Designing a nanobody against [ribosomal protein bS18]-alanine N-acetyltransferase

Our target is this enzyme from a Pseudomonadota bacterium: MREHDIPSVVAIERRCYDFPWSVAVFSDCLCVGYCCWTIFQSSDMAGYGIMTVAAQECHILNICVDLEFRRQGYAGTLLDRLLESAASNCAKTAYLEVRPSNRAALKLYIGAGFTQKSARPRYYPAQNGREDALVLRKQIGRQ

Our starting nanobody, numbered sequentially along the chain, is: QVQLQESGGGLVQAGGSLRLSCAASGNPISFLDMGWYRQAPGKEREFVAAIDSRGGTSYADSVKGRFTISRDNAKNTVYLQMNSLKPEDTAVYYCASWLLGYWGQGTQVTVSS

Predicted structure:
Amino acid sequence: MREHDIPSVVAIERRCYDFPWSVAVFSDCLCVGYCCWTIFQSSDMAGYGIMTVAAQECHILNICVDLEFRRQGYAGTLLDRLLESAASNCAKTAYLEVRPSNRAALKLYIGAGFTQKSARPRYYPAQNGREDALVLRKQIGRQ
Amino acid sequence: QVQLQESGGGLVQAGGSLRLSCAASGNPISFLDMGWYRQAPGKEREFVAAIDSRGGTSYADSVKGRFTISRDNAKNTVYLQMNSLKPEDTAVYYCASWLLGYWGQGTQVTVSS
Repeated sequence: MREHDIPSVVAIERRCYDFPWSVAVFSDCLCVGYCCWTIFQSSDMAGYGIMTVAAQECHILNICVDLEFRRQGYAGTLLDRLLESAASNCAKTAYLEVRPSNRAALKLYIGAGFTQKSARPRYYPAQNGREDALVLRKQIGRQ
Repeated sequence: QVQLQESGGGLVQAGGSLRLSCAASGNPISFLDMGWYRQAPGKEREFVAAIDSRGGTSYADSVKGRFTISRDNAKNTVYLQMNSLKPEDTAVYYCASWLLGYWGQGTQVTVSS
């Protein structure tokens, strides 16, 4: 991801979220040197992923695939690329948080070898009050 | 690296108000989910309020309607407006980004009857 990609990233972000990140938020991620990846089908941006790596850990902050490109393996490809980049930067453990109700994301992460480390009770707003945040973990970088 | 510094705590009478601030330094926090937690003497640390990176908020039932969490990304700061304070709100209040494990040192809030 480069600065000139951000308008296209924000367009996808706006389709994926009721309260999307702004251009400034994505620019902040680039400025701090986070691993920011985009994936394309030909010339069309299909999605993006944001990750930080520090202290032998990586934290996946955002993976998003545009609605029309979903269920074509792009989220999995983004995840694999992020984990490869994390291992190349000496990360040994990957972490993320996800809603239990986000069944597609859970299936993706569990299928990629993530396991639940803990939960943050009633962290996320939900229609029936609050939903926990699941903290998932995967060992990486043994190679 | 992010360092979190809480301020705005103090002694206040029941029914009063305080505004806590959490100033972040080192890196922007605009892309992070942030929260406030509190710990009273002899009790476990408990969730108070959260604000996600997209502005979505959530509150513990004990503070809902009295407390408001907000953020100002331009100032790299998170706030907790506390109204209608009760003695049971007495605690050390912590600002945090729990995914990355960043915690402030805490600020004492004391509510007298």

Every structure and binding effect here comes from prediction, and none from measurement.

We begin with three substitutions in the binder: P to Y at position 28, R to F at 54 and W to Y at 98. P28 rests on target D28 and V32. R54 forms a salt bridge with target E13 and lies against Y17, F19, P20 and W21. W98 hydrogen-bonds to target E97 and contacts R120 and Y123. Computed binding goes down, and no reliable pose emerges. Losing the salt bridge may contribute, but we cannot separate the three effects.

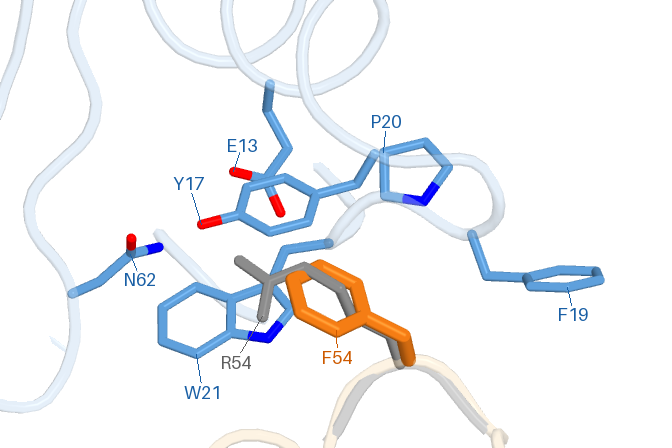
R to F at position 54, overlaid on the earlier pose, with the old side chain gray, the new one orange and target residues including E13 and W21 blue. Throughout, dashed lines are the polar contacts of just the one model drawn; the discussion ignores those that don't recur across predictions.

Back on the starting design, we try S to L at position 53 and L to K at 100. S53 hydrogen-bonds to target W21, and L100 leans on target H59. The pair is predicted to be harmful. The binder cannot be placed with confidence, so we have only chemistry to go on: leucine lacks serine's hydroxyl, and lysine brings a charge to a contact made by a nonpolar side chain.

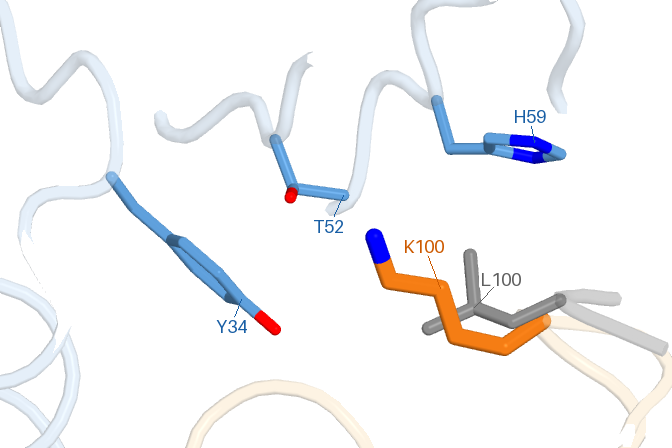
L to K at position 100, overlaid on the earlier pose beside target Y34, T52 and H59.

The next candidate has R to L at position 54, T to D at 57 and Y to W at 59. R54 pairs with target E13, T57 grazes target P125, and Y59 has no lasting contact. Predicted affinity decreases, again without a dependable pose. Leucine cannot pair with a glutamate, which is one possible cause.

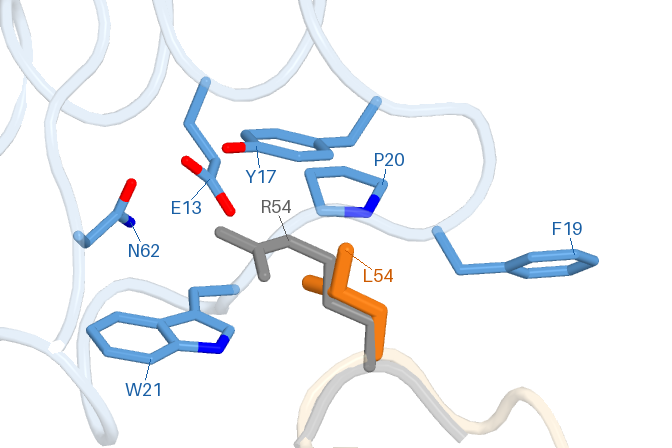
R to L at position 54, overlaid on the earlier pose among target E13, Y17, F19 and W21.

Now take L to F at position 100 alone, replacing the leucine against target H59. This is predicted to be harmless, with binding about unchanged, so the starting design remains the running best. The ring reaches target T52 and L61 as well as H59. There seems to be room for it, but extra contact need not mean a gain.

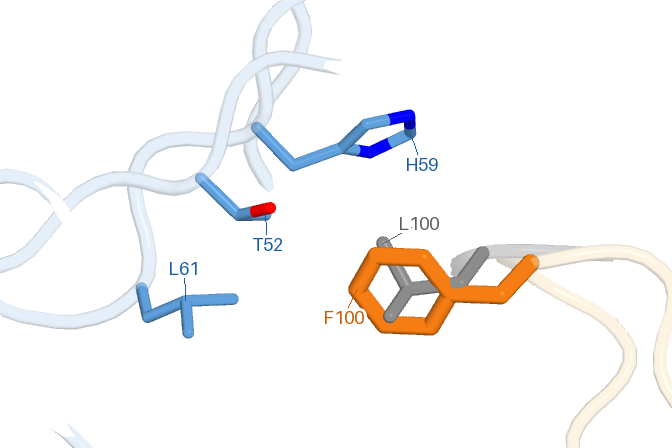
L to F at position 100, with target T52, H59 and L61.

Next come F to P at position 31, T to H at 57 and Y to V at 59. F31 spreads across target W21, D28, C29, V32 and Y34, while the other two hardly engage the target. The combination is computed to be favorable and becomes the running best. P31 keeps only target W21 and C29, H57 brushes target P125, and V59 has no steady partner. These contacts do not explain the gain. Proline may stiffen the CDR1 loop in a useful shape, though its effect is not isolated.

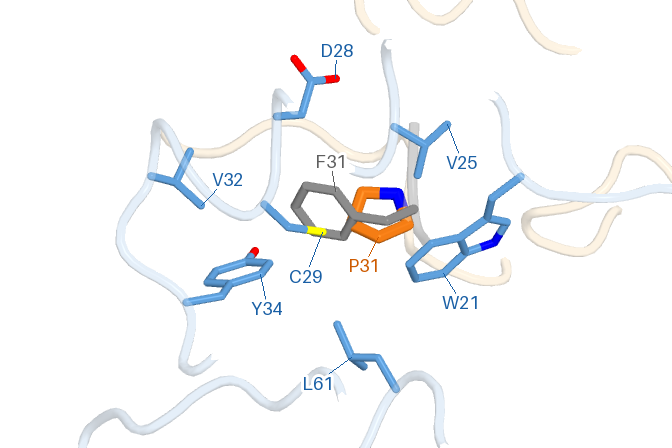
F to P at position 31, with target W21, D28, C29, V32 and Y34.

On that design we make D to N at position 33, R to Q at 54 and V to I at 59. D33 sits near the similarly charged target E97, R54 bridges to target E13, and V59 is free of the target. Together they are predicted to weaken binding. In a shifted pose, N33 hydrogen-bonds to E97, while Q54 holds E13 by a hydrogen bond and loses target P20. Giving up the salt bridge plausibly costs more than easing the repulsion returns.

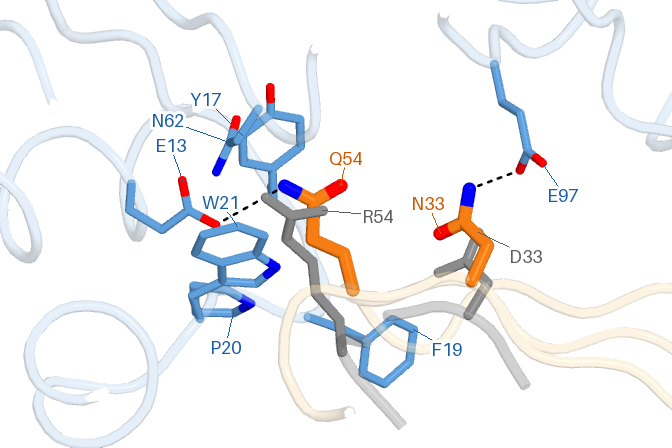
R to Q at position 54 and D to N at 33, with target E13, W21 and E97.

Another candidate takes P to F at position 31, H to E at 57 and V to Y at 59. Of the old residues, only P31 makes appreciable contact, with target W21 and C29. Computed binding goes down. F31 recovers its broad footprint and Y59 makes a backbone hydrogen bond with target R130, but binder S30 loses target V25. This largely undoes the earlier trio, and suggests again that loop shape may matter more than footprint.

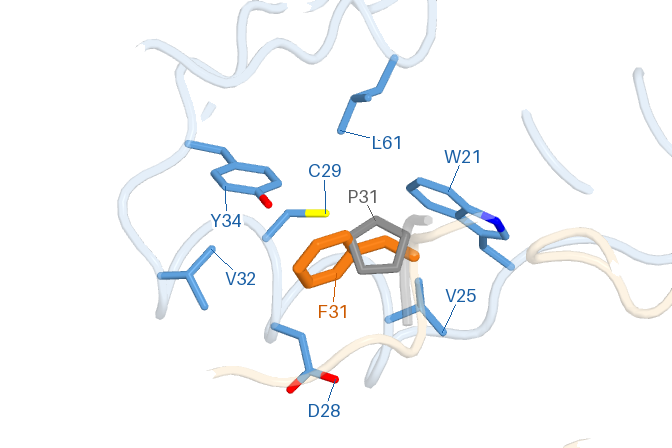
P to F at position 31, with target W21, V25, C29 and Y34.

Now consider P to Q at position 31 and S to G at 58. P31 sits on target W21 and C29, and S58 just reaches target Y123. Predicted affinity decreases sharply, and no trustworthy pose remains. Both substitutions give the backbone more freedom, so loosened loops are a reasonable guess.

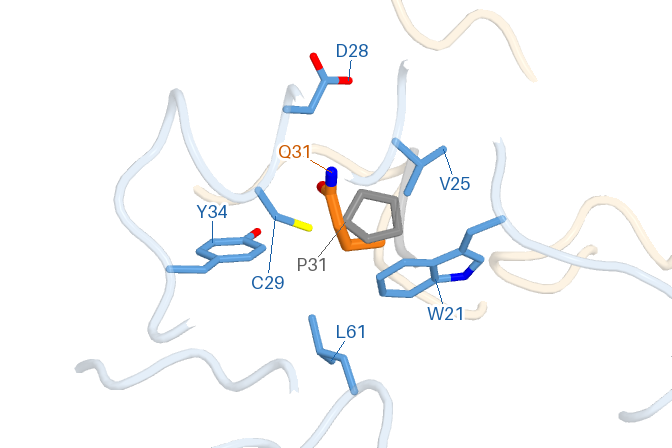
P to Q at position 31, with target W21, C29 and L61.

We then try S to M at position 58 alone, where serine skims target Y123. This is computed to be unfavorable. Methionine lies against target R130, a contact that does not account for the loss. Perhaps this spot prefers a small polar side chain.

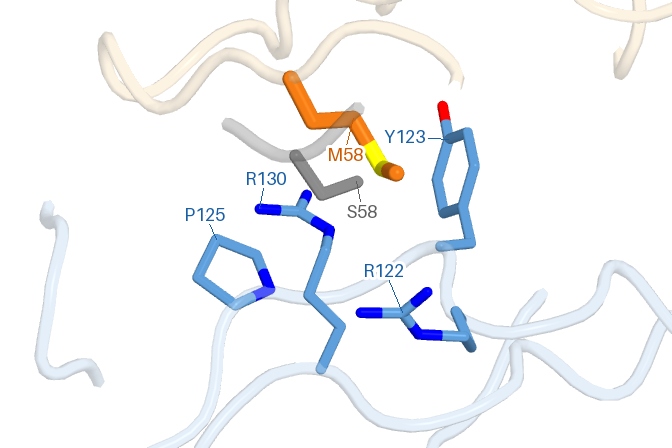
S to M at position 58, with target Y123, P125 and R130.

What about R to Y at position 54, replacing the arginine between target E13 and the aromatic cluster around W21? It is predicted to be harmful, and the pose becomes uncertain. Here the position is tested alone. Since candidates carrying phenylalanine, leucine and glutamine also fall behind, the site probably wants both arginine's reach and its positive charge.

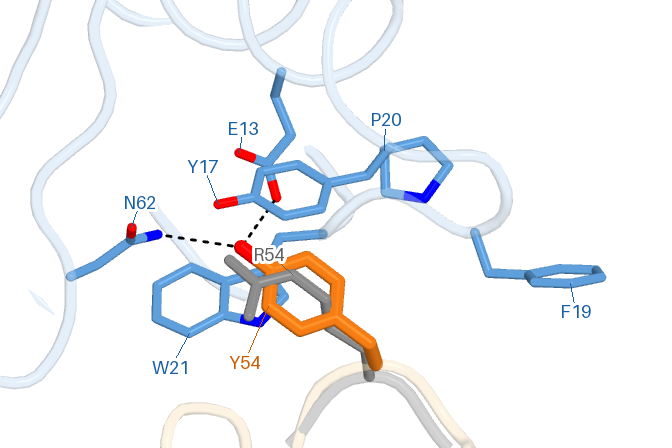
R to Y at position 54, with target E13, Y17, F19 and W21.

The next candidate combines L to W at position 32, D to R at 33 and G to D at 101. L32 touches target L61, D33 faces target E97, and G101 has no stable contact. Computed binding goes up, and we carry all three forward. As the pose shifts, W32 hydrogen-bonds to target Y34 and contacts T52, H59 and L61. R33 lies along E97 and forms a salt bridge with target D132, which also gains a hydrogen bond from binder S58. D101 has no steady partner. Reversing the charge beside an acidic patch and adding a larger ring could both help.

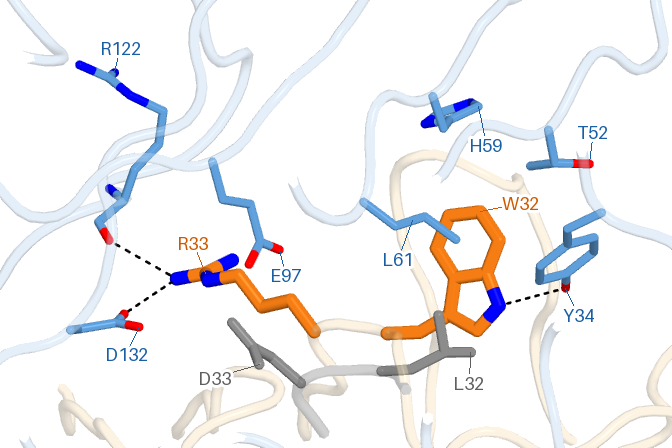
L to W at position 32 and D to R at 33, with target Y34, L61, E97 and D132.

From there we try W to Q at position 32, G to Y at 56 and S to N at 58. W32 bonds to target Y34, G56 lightly touches target R99 and R130 through D132, and S58 bonds to D132. The set is predicted to weaken binding. Y56 finds target F19 and P125, but Q32 scarcely reaches Y34 and N58 loses its hold. The pose moves, binder R33 switches its salt bridge from D132 to E97, and binder D52 loses one with target R99. The new packing apparently cannot repay these losses.

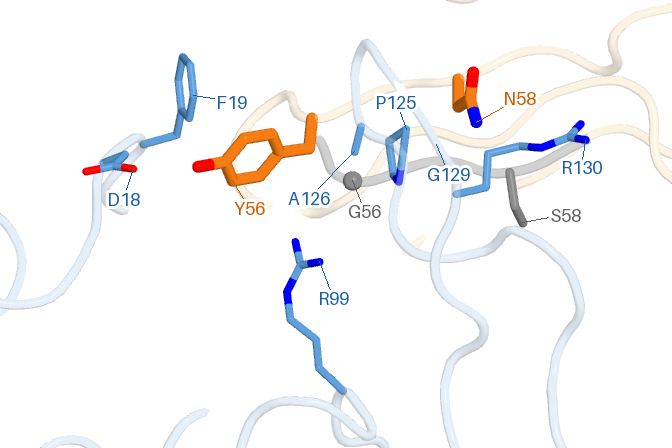
G to Y at position 56 and S to N at 58, with target F19, R99 and P125.

Next is L to Q at position 99, where leucine nestles against target Y95 and V135. Predicted affinity decreases. Q99 instead meets target H59, with a backbone hydrogen bond, and the binder shifts. Its R33 gains a salt bridge with target E97, but R33 and S58 both lose their bonds to D132. The leucine likely provides a hydrophobic anchor that keeps other contacts aligned.

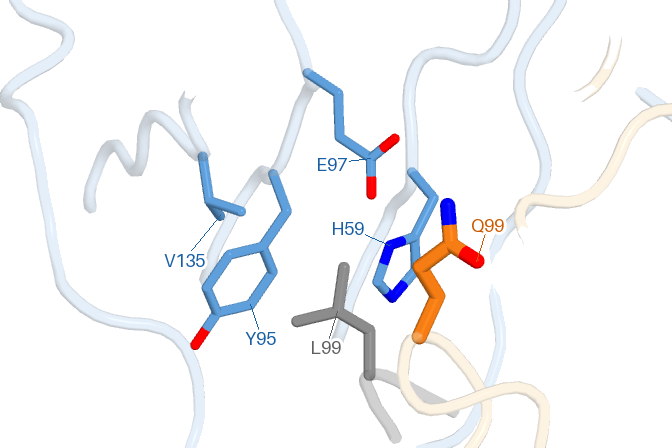
L to Q at position 99, with target H59, Y95 and V135.

We revisit L to F at position 100, with leucine still against target H59. This time it is predicted to be helpful, and it joins the running best. F100 contacts target T52, A54 and H59, while binder W32 withdraws from T52, H59 and L61, and binder R33 adds a salt bridge with target E97. The same substitution made little difference earlier, so its value seems to depend on the surrounding residues and the pose.

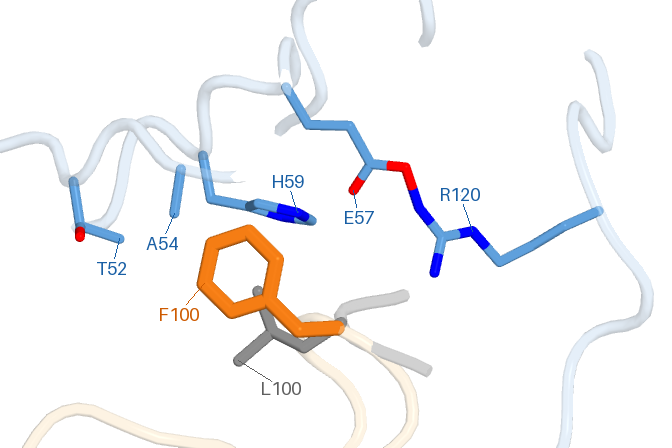
L to F at position 100, with target T52, A54 and H59.

Now we pair G to K at position 56 with W to I at 98. In the running best, G56 has no persistent contact and W98 touches target V135. The pair is predicted to strengthen binding, and we keep both. I98 contacts target Y123 and V135. With a shift in pose, binder R33 gains a salt bridge to target E131 and W32 regains target L61, although F100 leaves A54. K56 lands near the similarly charged target R99, hardly an obvious benefit. The smaller residue at 98 may let the binder settle, but neither substitution is tested alone.

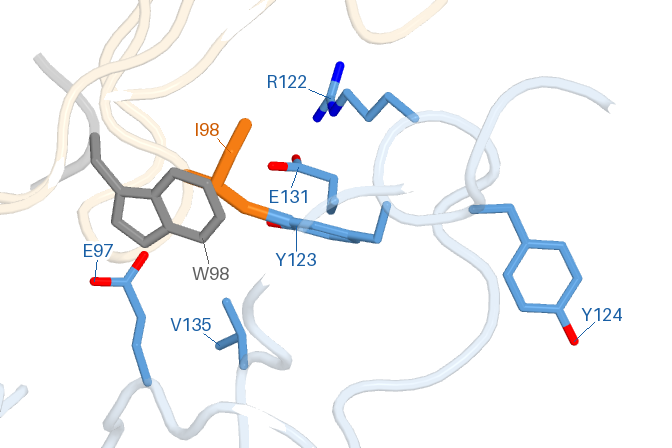
W to I at position 98, with target Y123, E131 and V135.

That candidate is our overall best, with a confidently modelled interface and predicted binding far better than at the start. It carries P31, W32, R33, K56, H57, V59, I98, F100 and D101: QVQLQESGGGLVQAGGSLRLSCAASGNPISPWRMGWYRQAPGKEREFVAAIDSRGKHSVADSVKGRFTISRDNAKNTVYLQMNSLKPEDTAVYYCASILFDYWGQGTQVTVSS

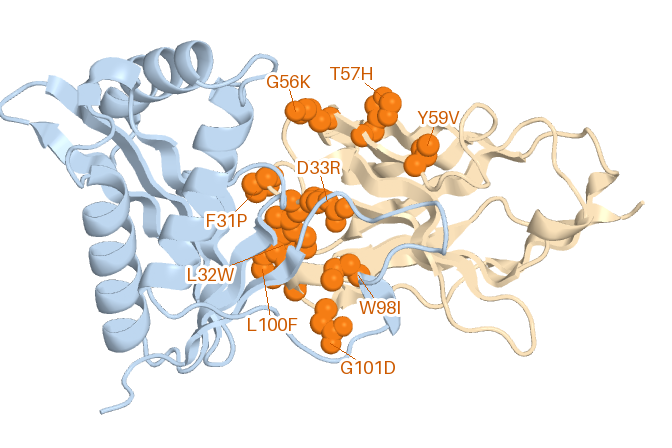
The final complex, with the target pale blue, the binder pale orange and the substituted side chains as orange spheres.

So what does this target want? The predictions favor arginine at binder position 54, for target E13 and the neighboring aromatics, and at 33, for the acidic E97, E131 and D132. In the final model, binder aspartates answer the basic residues, D52 pairing with target R99 and D101 with R120 and R122. The favored designs have proline at 31, tryptophan at 32 bonding to target Y34, and small hydroxyl side chains at 30, 53 and 58 for target D28, W21 and D132. Hydrophobic residues at 98 to 100 cover target Y123, V135, Y95 and H59. The predictions argue against replacing R54, making 99 polar or putting a long side chain at 58 and, less certainly, against giving up P31 or W32 or placing a charge at 100.